# Nanobody design against an Mcm7-like protein

The target was DNA replication licensing factor Mcm7-like isoform X1 from Neoptera, possibly a single domain of it.

Target sequence: MSKASLATSQPTVRGQTVFDRIFNTIQQFAGTNKVVKLAEVREQCASKGFGPDLIEECIESYEELNVWQVNQARTTLTFV

Starting nanobody, numbered sequentially along the chain: EVQLVESGGGLVQAGGSLRLSCVASGILTEDDVMAWYRQPPGNERDWVATIYGDRTEYADSVKGRFTVSRDNAKNTLYLQMNSLEPEDTATYYCWDVDNKIWGQGTLVTVSS

This is the structural model for those sequences.
Amino acid sequence: MSKASLATSQPTVRGQTVFDRIFNTIQQFAGTNKVVKLAEVREQCASKGFGPDLIEECIESYEELNVWQVNQARTTLTFV
Amino acid sequence: EVQLVESGGGLVQAGGSLRLSCVASGILTEDDVMAWYRQPPGNERDWVATIYGDRTEYADSVKGRFTVSRDNAKNTLYLQMNSLEPEDTATYYCWDVDNKIWGQGTLVTVSS
């Protein structure tokens, strides 16, 4: 009913958080590569129809969780 | 299974407005990521707008002129297009990001 309930969603194909859906796109793009260009990450996620702000929020959220690191110039993403 | 049908396209003079509709055969919810794309004649399909819950995002070329919205009771996605320009001429497509389903498209022609 309200948007607040989204924070408690259980993972499913449709019930996965939008960040999980974006993360899966990034992981599939990267494949076995530990380092990827952020410009390419953005392009791959955008090609799926995710909005650019949502993509950036996902990148920043997982950076805070130390799932990946982003360099100071914000041009590369390195999986931890 | 979701099917998407766009409507509302047509011929309009520059400066005019149109509202496109995209009716889904399945149930749309706040959790669905839905988008509008457009394909100008002889060009590739370009992203226009995305809606997810209350969040909306727009391509720079349409910000301030286009508004995407959703009416879940009608399983319908809308694109309100104002201040239309000849460069907006394209076939407009509705896209369901998670189900990877395109509509058939609706043609918008903006004459100068």

All structures and binding changes here were predicted by computer, not measured in the lab.

## 1. Candidate T50L, R55E, E57W

These three CDR2 mutations were predicted to be strongly deleterious, and no reliable complex was obtained. Binder T50 had hydrogen-bonded to the backbone of target G49, and binder R55 had touched target L54 and formed a salt bridge with the target's E57. The binder's own E57 had lain across target G51, P52 and D53, hydrogen-bonding to the backbone of D53 and L54. Leucine has no hydroxyl, glutamate reverses arginine's charge, and tryptophan cannot accept hydrogen bonds as a carboxylate does, so any of the three could have contributed. The starting design was kept.

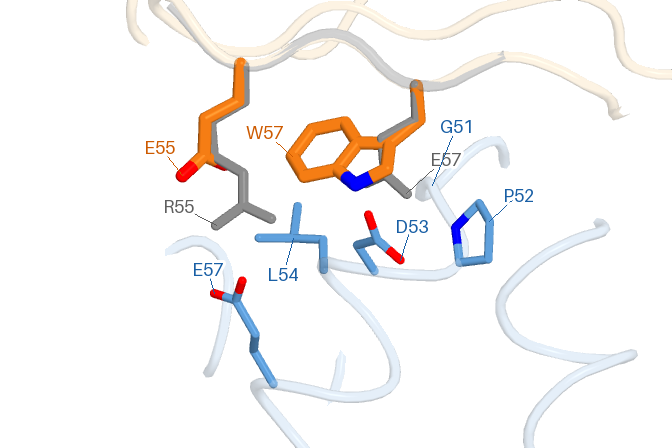
Binder E57W and R55E laid onto the earlier pose near target G51–L54 and E57, with old side chains gray, new ones orange and target residues blue. The close-ups each come from a single predicted structure, whose polar contacts are dashed; some don't hold up in repeat predictions, and the text doesn't count them.

## 2. Candidate R55K, V97F

With R55K in CDR2 and V97F in CDR3, predicted affinity was far lower, and neither was retained. Lysine preserved the charge at binder position 55, though with less reach. V97 had fitted against target K48, G49 and F50, where a phenyl ring may be too bulky, but the model gave no dependable pose in which to check this.

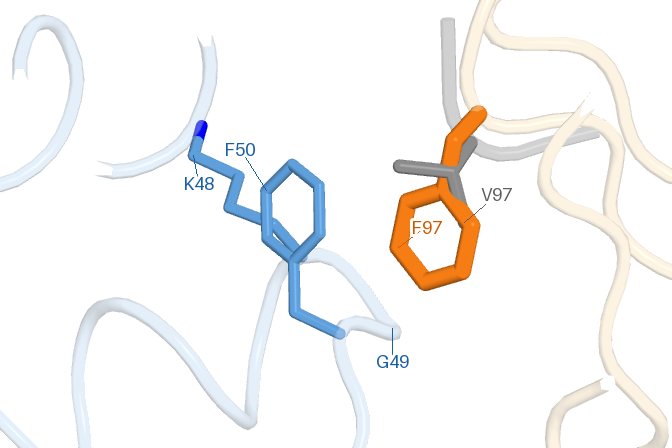
Binder V97F superimposed on the earlier pose beside target K48, G49 and F50.

## 3. Candidate V33A, E57L

Combining V33A in CDR1 with E57L in CDR2 made the nanobody much less likely to bind, by the model, and left its placement uncertain. Alanine offers less surface than V33 had presented to target F50. Leucine removed a charge that sat close to the like-charged target D53, but also the group able to hydrogen-bond to the backbone there. Any relief of repulsion apparently failed to offset the losses, and the starting design stayed.

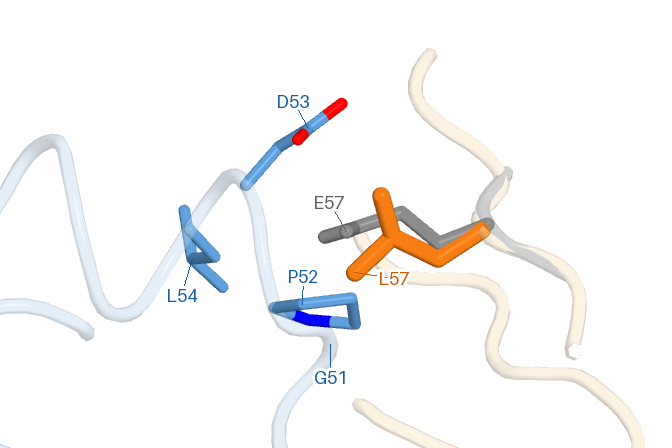
Binder E57L placed on the earlier pose next to target G51, P52, D53 and L54.

## 4. Candidate E30D, D54R

E30D in CDR1 and D54R in CDR2 were together predicted to be neutral. Neither binder position made steady contact with the target before or after, which probably explains why even a charge reversal was tolerated. The pair was not adopted.

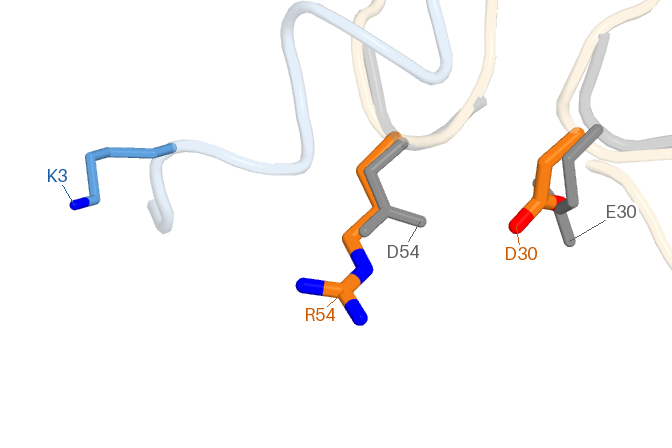
Binder E30D and D54R, shown with target K3.

## 5. Candidate E30L, G53Q, D98W

This set, with one mutation in each CDR, came out far behind in the prediction and was dropped. Binder E30 and G53 had made no lasting contacts, whereas D98 had formed salt bridges with target R14 and R21. Tryptophan can stack on arginine but cannot balance its charge, making D98W the likeliest cause, although it was not tested alone and no trustworthy pose emerged.

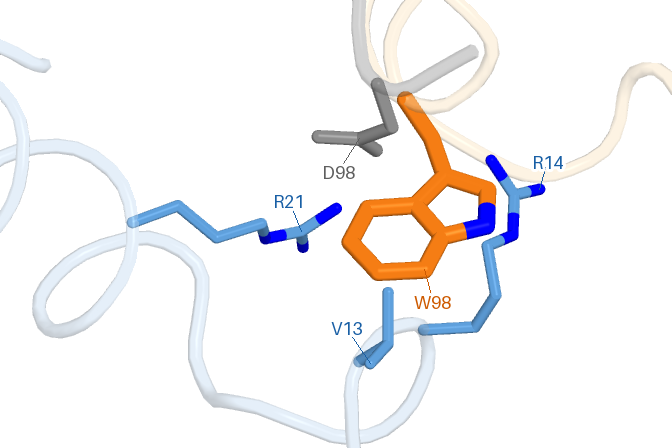
Binder D98W overlaid on the earlier pose near target V13, R14 and R21.

## 6. Candidate D96S, D98L

The CDR3 mutations D96S and D98L were expected to reduce affinity sharply. Both binder aspartates had paired with target R14, and D98 also with R21. Removing two negative charges from beside these arginines plausibly explains why the model could no longer place the nanobody with confidence. Both aspartates were kept.

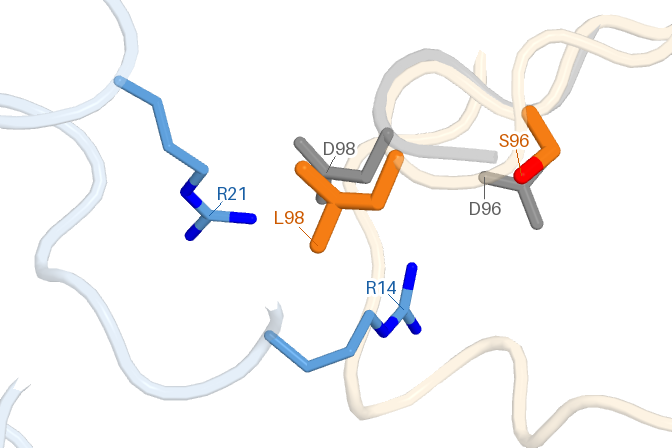
Binder D98L and D96S laid onto the earlier pose beside target R14 and R21.

## 7. Candidate R55K, E57D

Predicted affinity was much lower with R55K and E57D in CDR2, and the binding mode was unresolved. Both mutations preserve charge but shorten the side chain. Aspartate may fail to reach the backbone of target D53 and L54 while remaining near D53's negative charge. R55K had also been in candidate 2, however, so a cost from lysine could not be excluded. The starting design remained the best design so far.

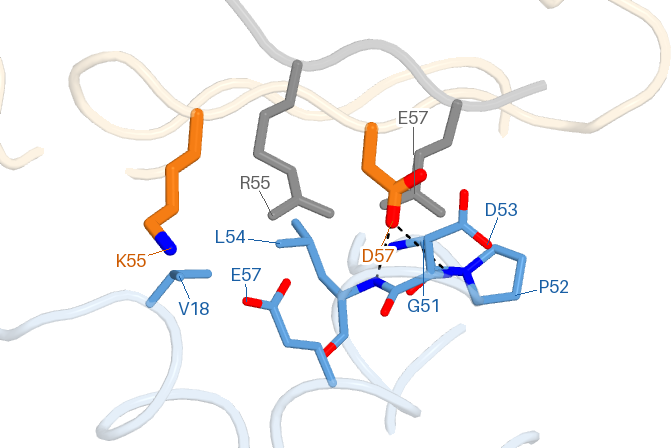
Binder E57D and R55K with target V18, G51–L54 and E57.

## 8. Candidate T29Y, E30D, K100E

T29Y and E30D in CDR1, with K100E in CDR3, were predicted to be beneficial. Binder K100 had placed a positive charge near target K48, and E100 replaced that repulsion with a salt bridge. This was the most direct explanation, since positions 29 and 30 made no steady contact in either design, but the mutations were not separated. All three were carried forward in the new best design so far.

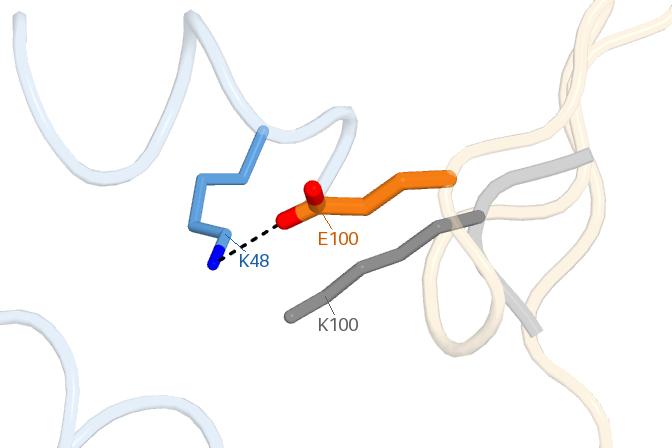
Binder K100E beside target K48.

## 9. Candidate D31L, R55P, E57D

Adding D31L in CDR1 and R55P and E57D in CDR2 left the nanobody far less likely to bind, by the model, with no convincing pose. Binder D31 had made a backbone hydrogen bond to target R21, and leucine put a nonpolar group near that arginine. Proline could have distorted CDR2, while aspartate again shortened the side chain that reached the target backbone from position 57. Candidate 8 was kept.

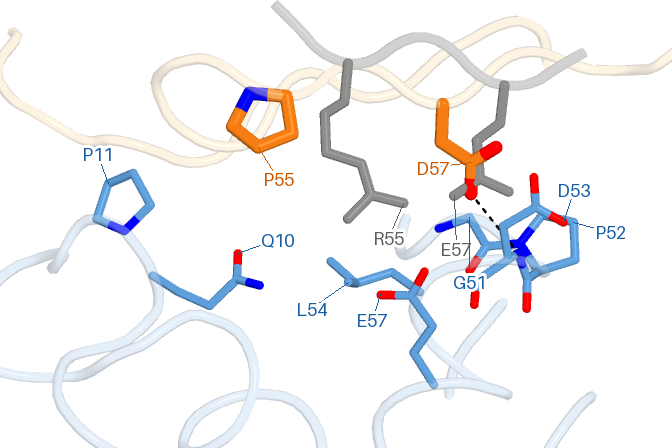
Binder E57D and R55P with target Q10, P11, G51–L54 and E57.

## 10. Candidate L28I, G53L

L28I in CDR1 and G53L in CDR2 came out ahead in the prediction. Neither position held a steady contact before or after, so local contacts did not explain the gain. Elsewhere, binder Y29 and D98 came to rest against target R14, and D31 regained the salt bridge with R21 seen in the starting design. The mutations may have acted indirectly through loop shape. This became the best design so far.

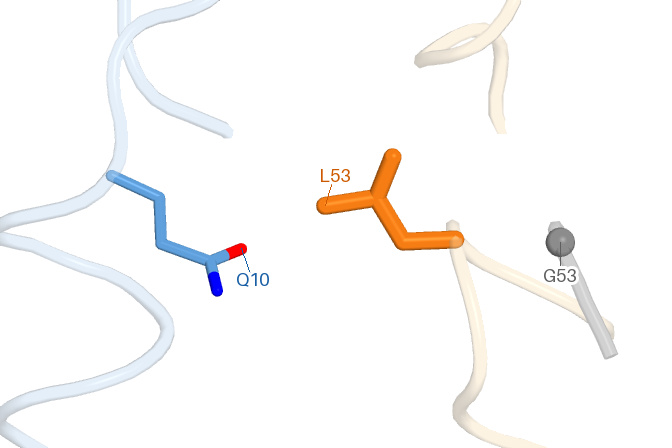
Binder G53L, shown with target Q10.

## 11. Candidate Y29T, L53R, D54E

Y29T in CDR1, together with L53R and D54E in CDR2, was expected to reduce affinity. The ring of binder Y29 had covered target V13 and R14, whereas the smaller threonine only grazed R14. The pose shifted, and binder D98 lost its packing against R14. Positions 53 and 54 still made no steady contact, so loss of the ring was the more visible explanation. Candidate 10 stayed in place.

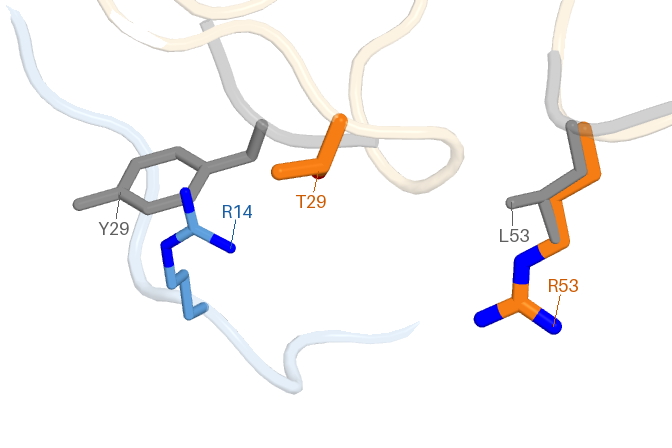
Binder Y29T and L53R with target R14, the old binder laid onto the new pose.

## 12. Candidate T50S, E57L, D98A

The prediction put T50S and E57L in CDR2, plus D98A in CDR3, far behind, and gave no reliable complex. Serine retains a hydroxyl that could bond to target G49. The other mutations were more drastic, removing the binder carboxylates that engaged the backbone of target D53 and L54 and the side chain of R21. Weakening two separate patches probably accounted for the result, and none of the three was kept.

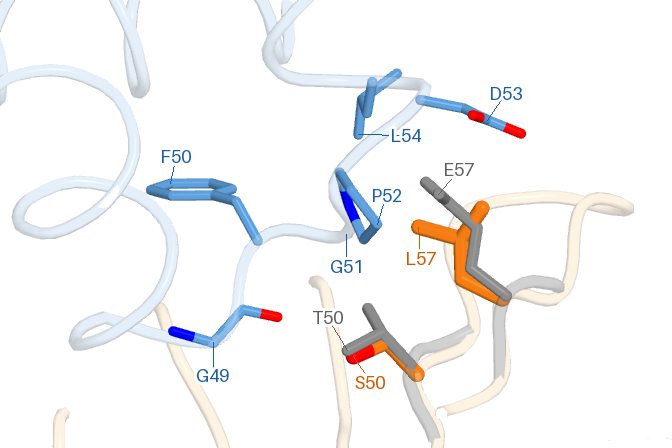
Binder E57L and T50S superimposed on the earlier pose along target G49–L54.

## 13. Candidate D98Y, E100M

D98Y and E100M, both in CDR3, were predicted to be highly deleterious. Binder Y98 still lay against target R21 but lacked the salt bridge and the R14 contact, and M100 merely brushed target K48. The nanobody also shifted, separating its Y29 from R14 and breaking both bonds between its D31 and R21. Uncharged packing thus seemed a poor substitute for ion pairs at these basic residues. Candidate 10 remained the best design so far.

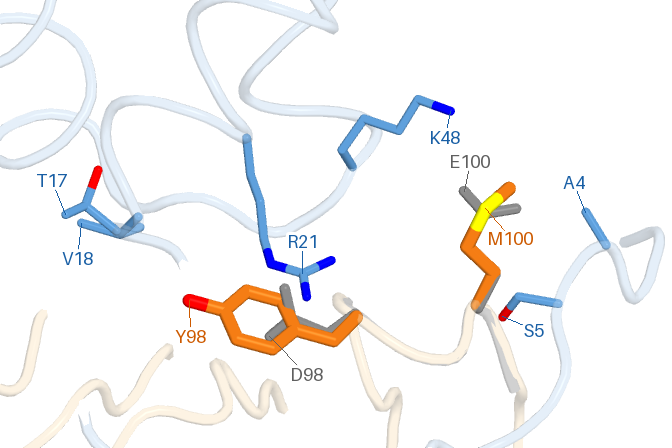
Binder D98Y and E100M with target residues including V18, R21 and K48, the old binder laid onto the new pose.

## 14. Candidate R55H, T56A

With R55H and T56A in CDR2, predicted affinity was higher. Binder H55 stayed against target L54 but gave up the salt bridge to target E57, suggesting that this bridge was dispensable. Position 56 had no steady contact in either form. The new contacts arose in CDR1, where binder D30 packed on target T12 and made a backbone-to-backbone hydrogen bond with it, and D31 bonded to the backbone of R14. How the CDR2 changes produced this was unclear. Both were carried into the new best design so far.

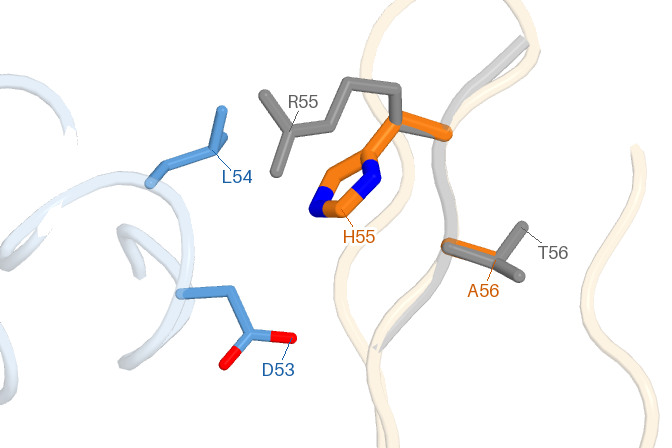
Binder R55H and T56A near target D53 and L54, the old binder laid onto the new pose.

## 15. Candidate D30Y, D31E, D98N

By the model, D30Y and D31E in CDR1 with D98N in CDR3 made binding much less likely, and the pose became uncertain. Binder D30 had lain against target T12, and D31 had contacted V13, R14 and R21, so larger side chains may have upset a close fit. Asparagine keeps the shape of D98 but not the charge that paired with R21. Candidate 14 was retained.

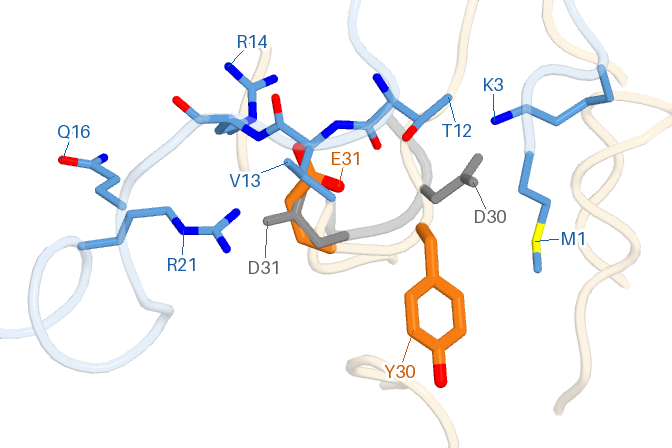
Binder D31E and D30Y placed on the earlier pose near target residues including T12, V13, R14 and R21.

## 16. Candidate Y29T, L53R, H55R

Y29T in CDR1 with L53R and H55R in CDR2 gave lower predicted affinity. Binder Y29 had stretched along target P11 to R14, and threonine held none of those contacts. Its neighbors D30 and D31 also came away from target T12 and V13, respectively. R55 restored the salt bridge to target E57, evidently without compensating. As in candidate 11, the missing ring was a likely cause, though the noncontacting L53R accompanied it both times. The mutations were discarded.

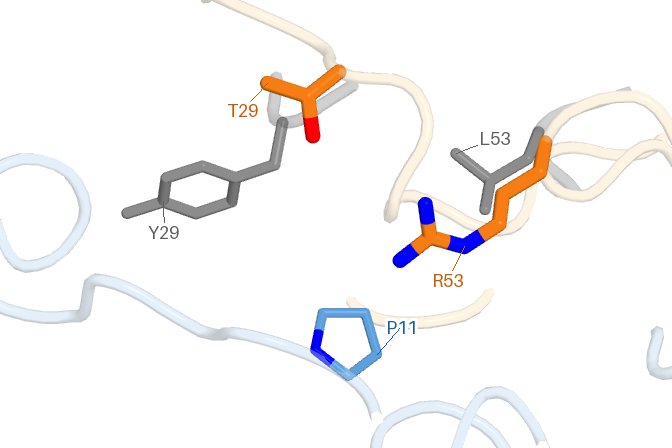
Binder Y29T and L53R with target P11, the old binder laid onto the new pose.

## 17. Candidate D31N, Y52L

D31N in CDR1 and Y52L in CDR2 were expected to reduce affinity greatly, and the model found no dependable pose. Asparagine cannot form the salt bridge that binder D31 made with target R21, and leucine may be too short to span target V18 and L54 as Y52 did. Either loss could have been responsible, and neither mutation was kept.

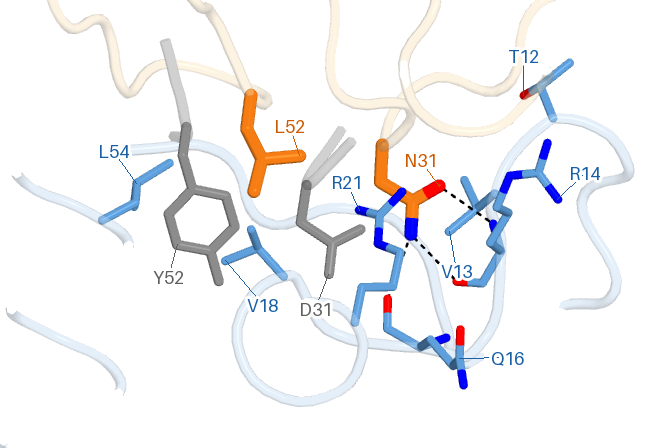
Binder D31N and Y52L overlaid on the earlier pose near target T12–R14, V18, R21 and L54.

## Final design

Candidate 14 was the best overall, carrying L28I, T29Y, E30D, G53L, R55H, T56A and K100E. It came out far ahead of the starting design in the prediction, with a confidently modelled interface.

Final sequence: EVQLVESGGGLVQAGGSLRLSCVASGIIYDDDVMAWYRQPPGNERDWVATIYLDHAEYADSVKGRFTVSRDNAKNTLYLQMNSLEPEDTATYYCWDVDNEIWGQGTLVTVSS

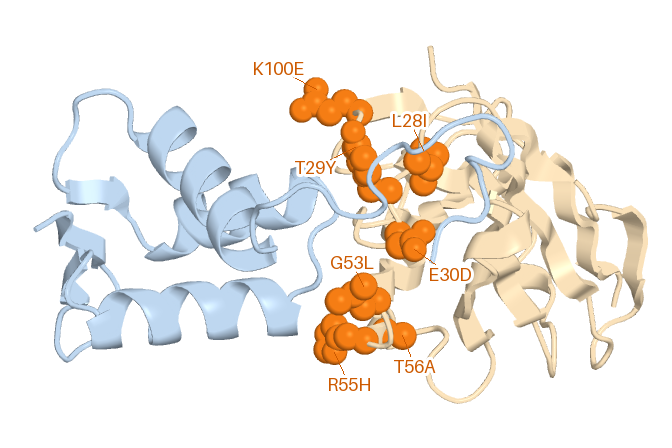
The final complex, with the target pale blue, the binder pale orange and the side chains that differ from the start as orange spheres.

## What the predictions favored

The predictions favored acidic binder residues facing the target's basic side chains: D31 and D98 at R21, D32 at R14, and E100 at K48. They also favored an aromatic residue at binder position 29, lying along target P11 to R14, with D30 and D31 bonding to the backbone of that loop.

Around target K48 to L54, the favored design combined backbone hydrogen bonds with close packing. Binder W95 bonded to target K48, Y37 and T50 to G49, and E57 to D53 and L54, despite the nearby like charge. The compact binder valines 33 and 97 met target F50, W47 met P52, Y52 bridged V18 and L54, and H55 rested on L54 without needing a salt bridge.

The main things to avoid were changes to binder D31, E57 or D98, since every candidate that altered one had far lower predicted affinity, even with conservative substitutions. Bulk at binder position 97, a small residue at 29 and a positive charge at 100 also appeared unfavorable. Because mutations were always made in groups, these preferences are inferences rather than isolated effects.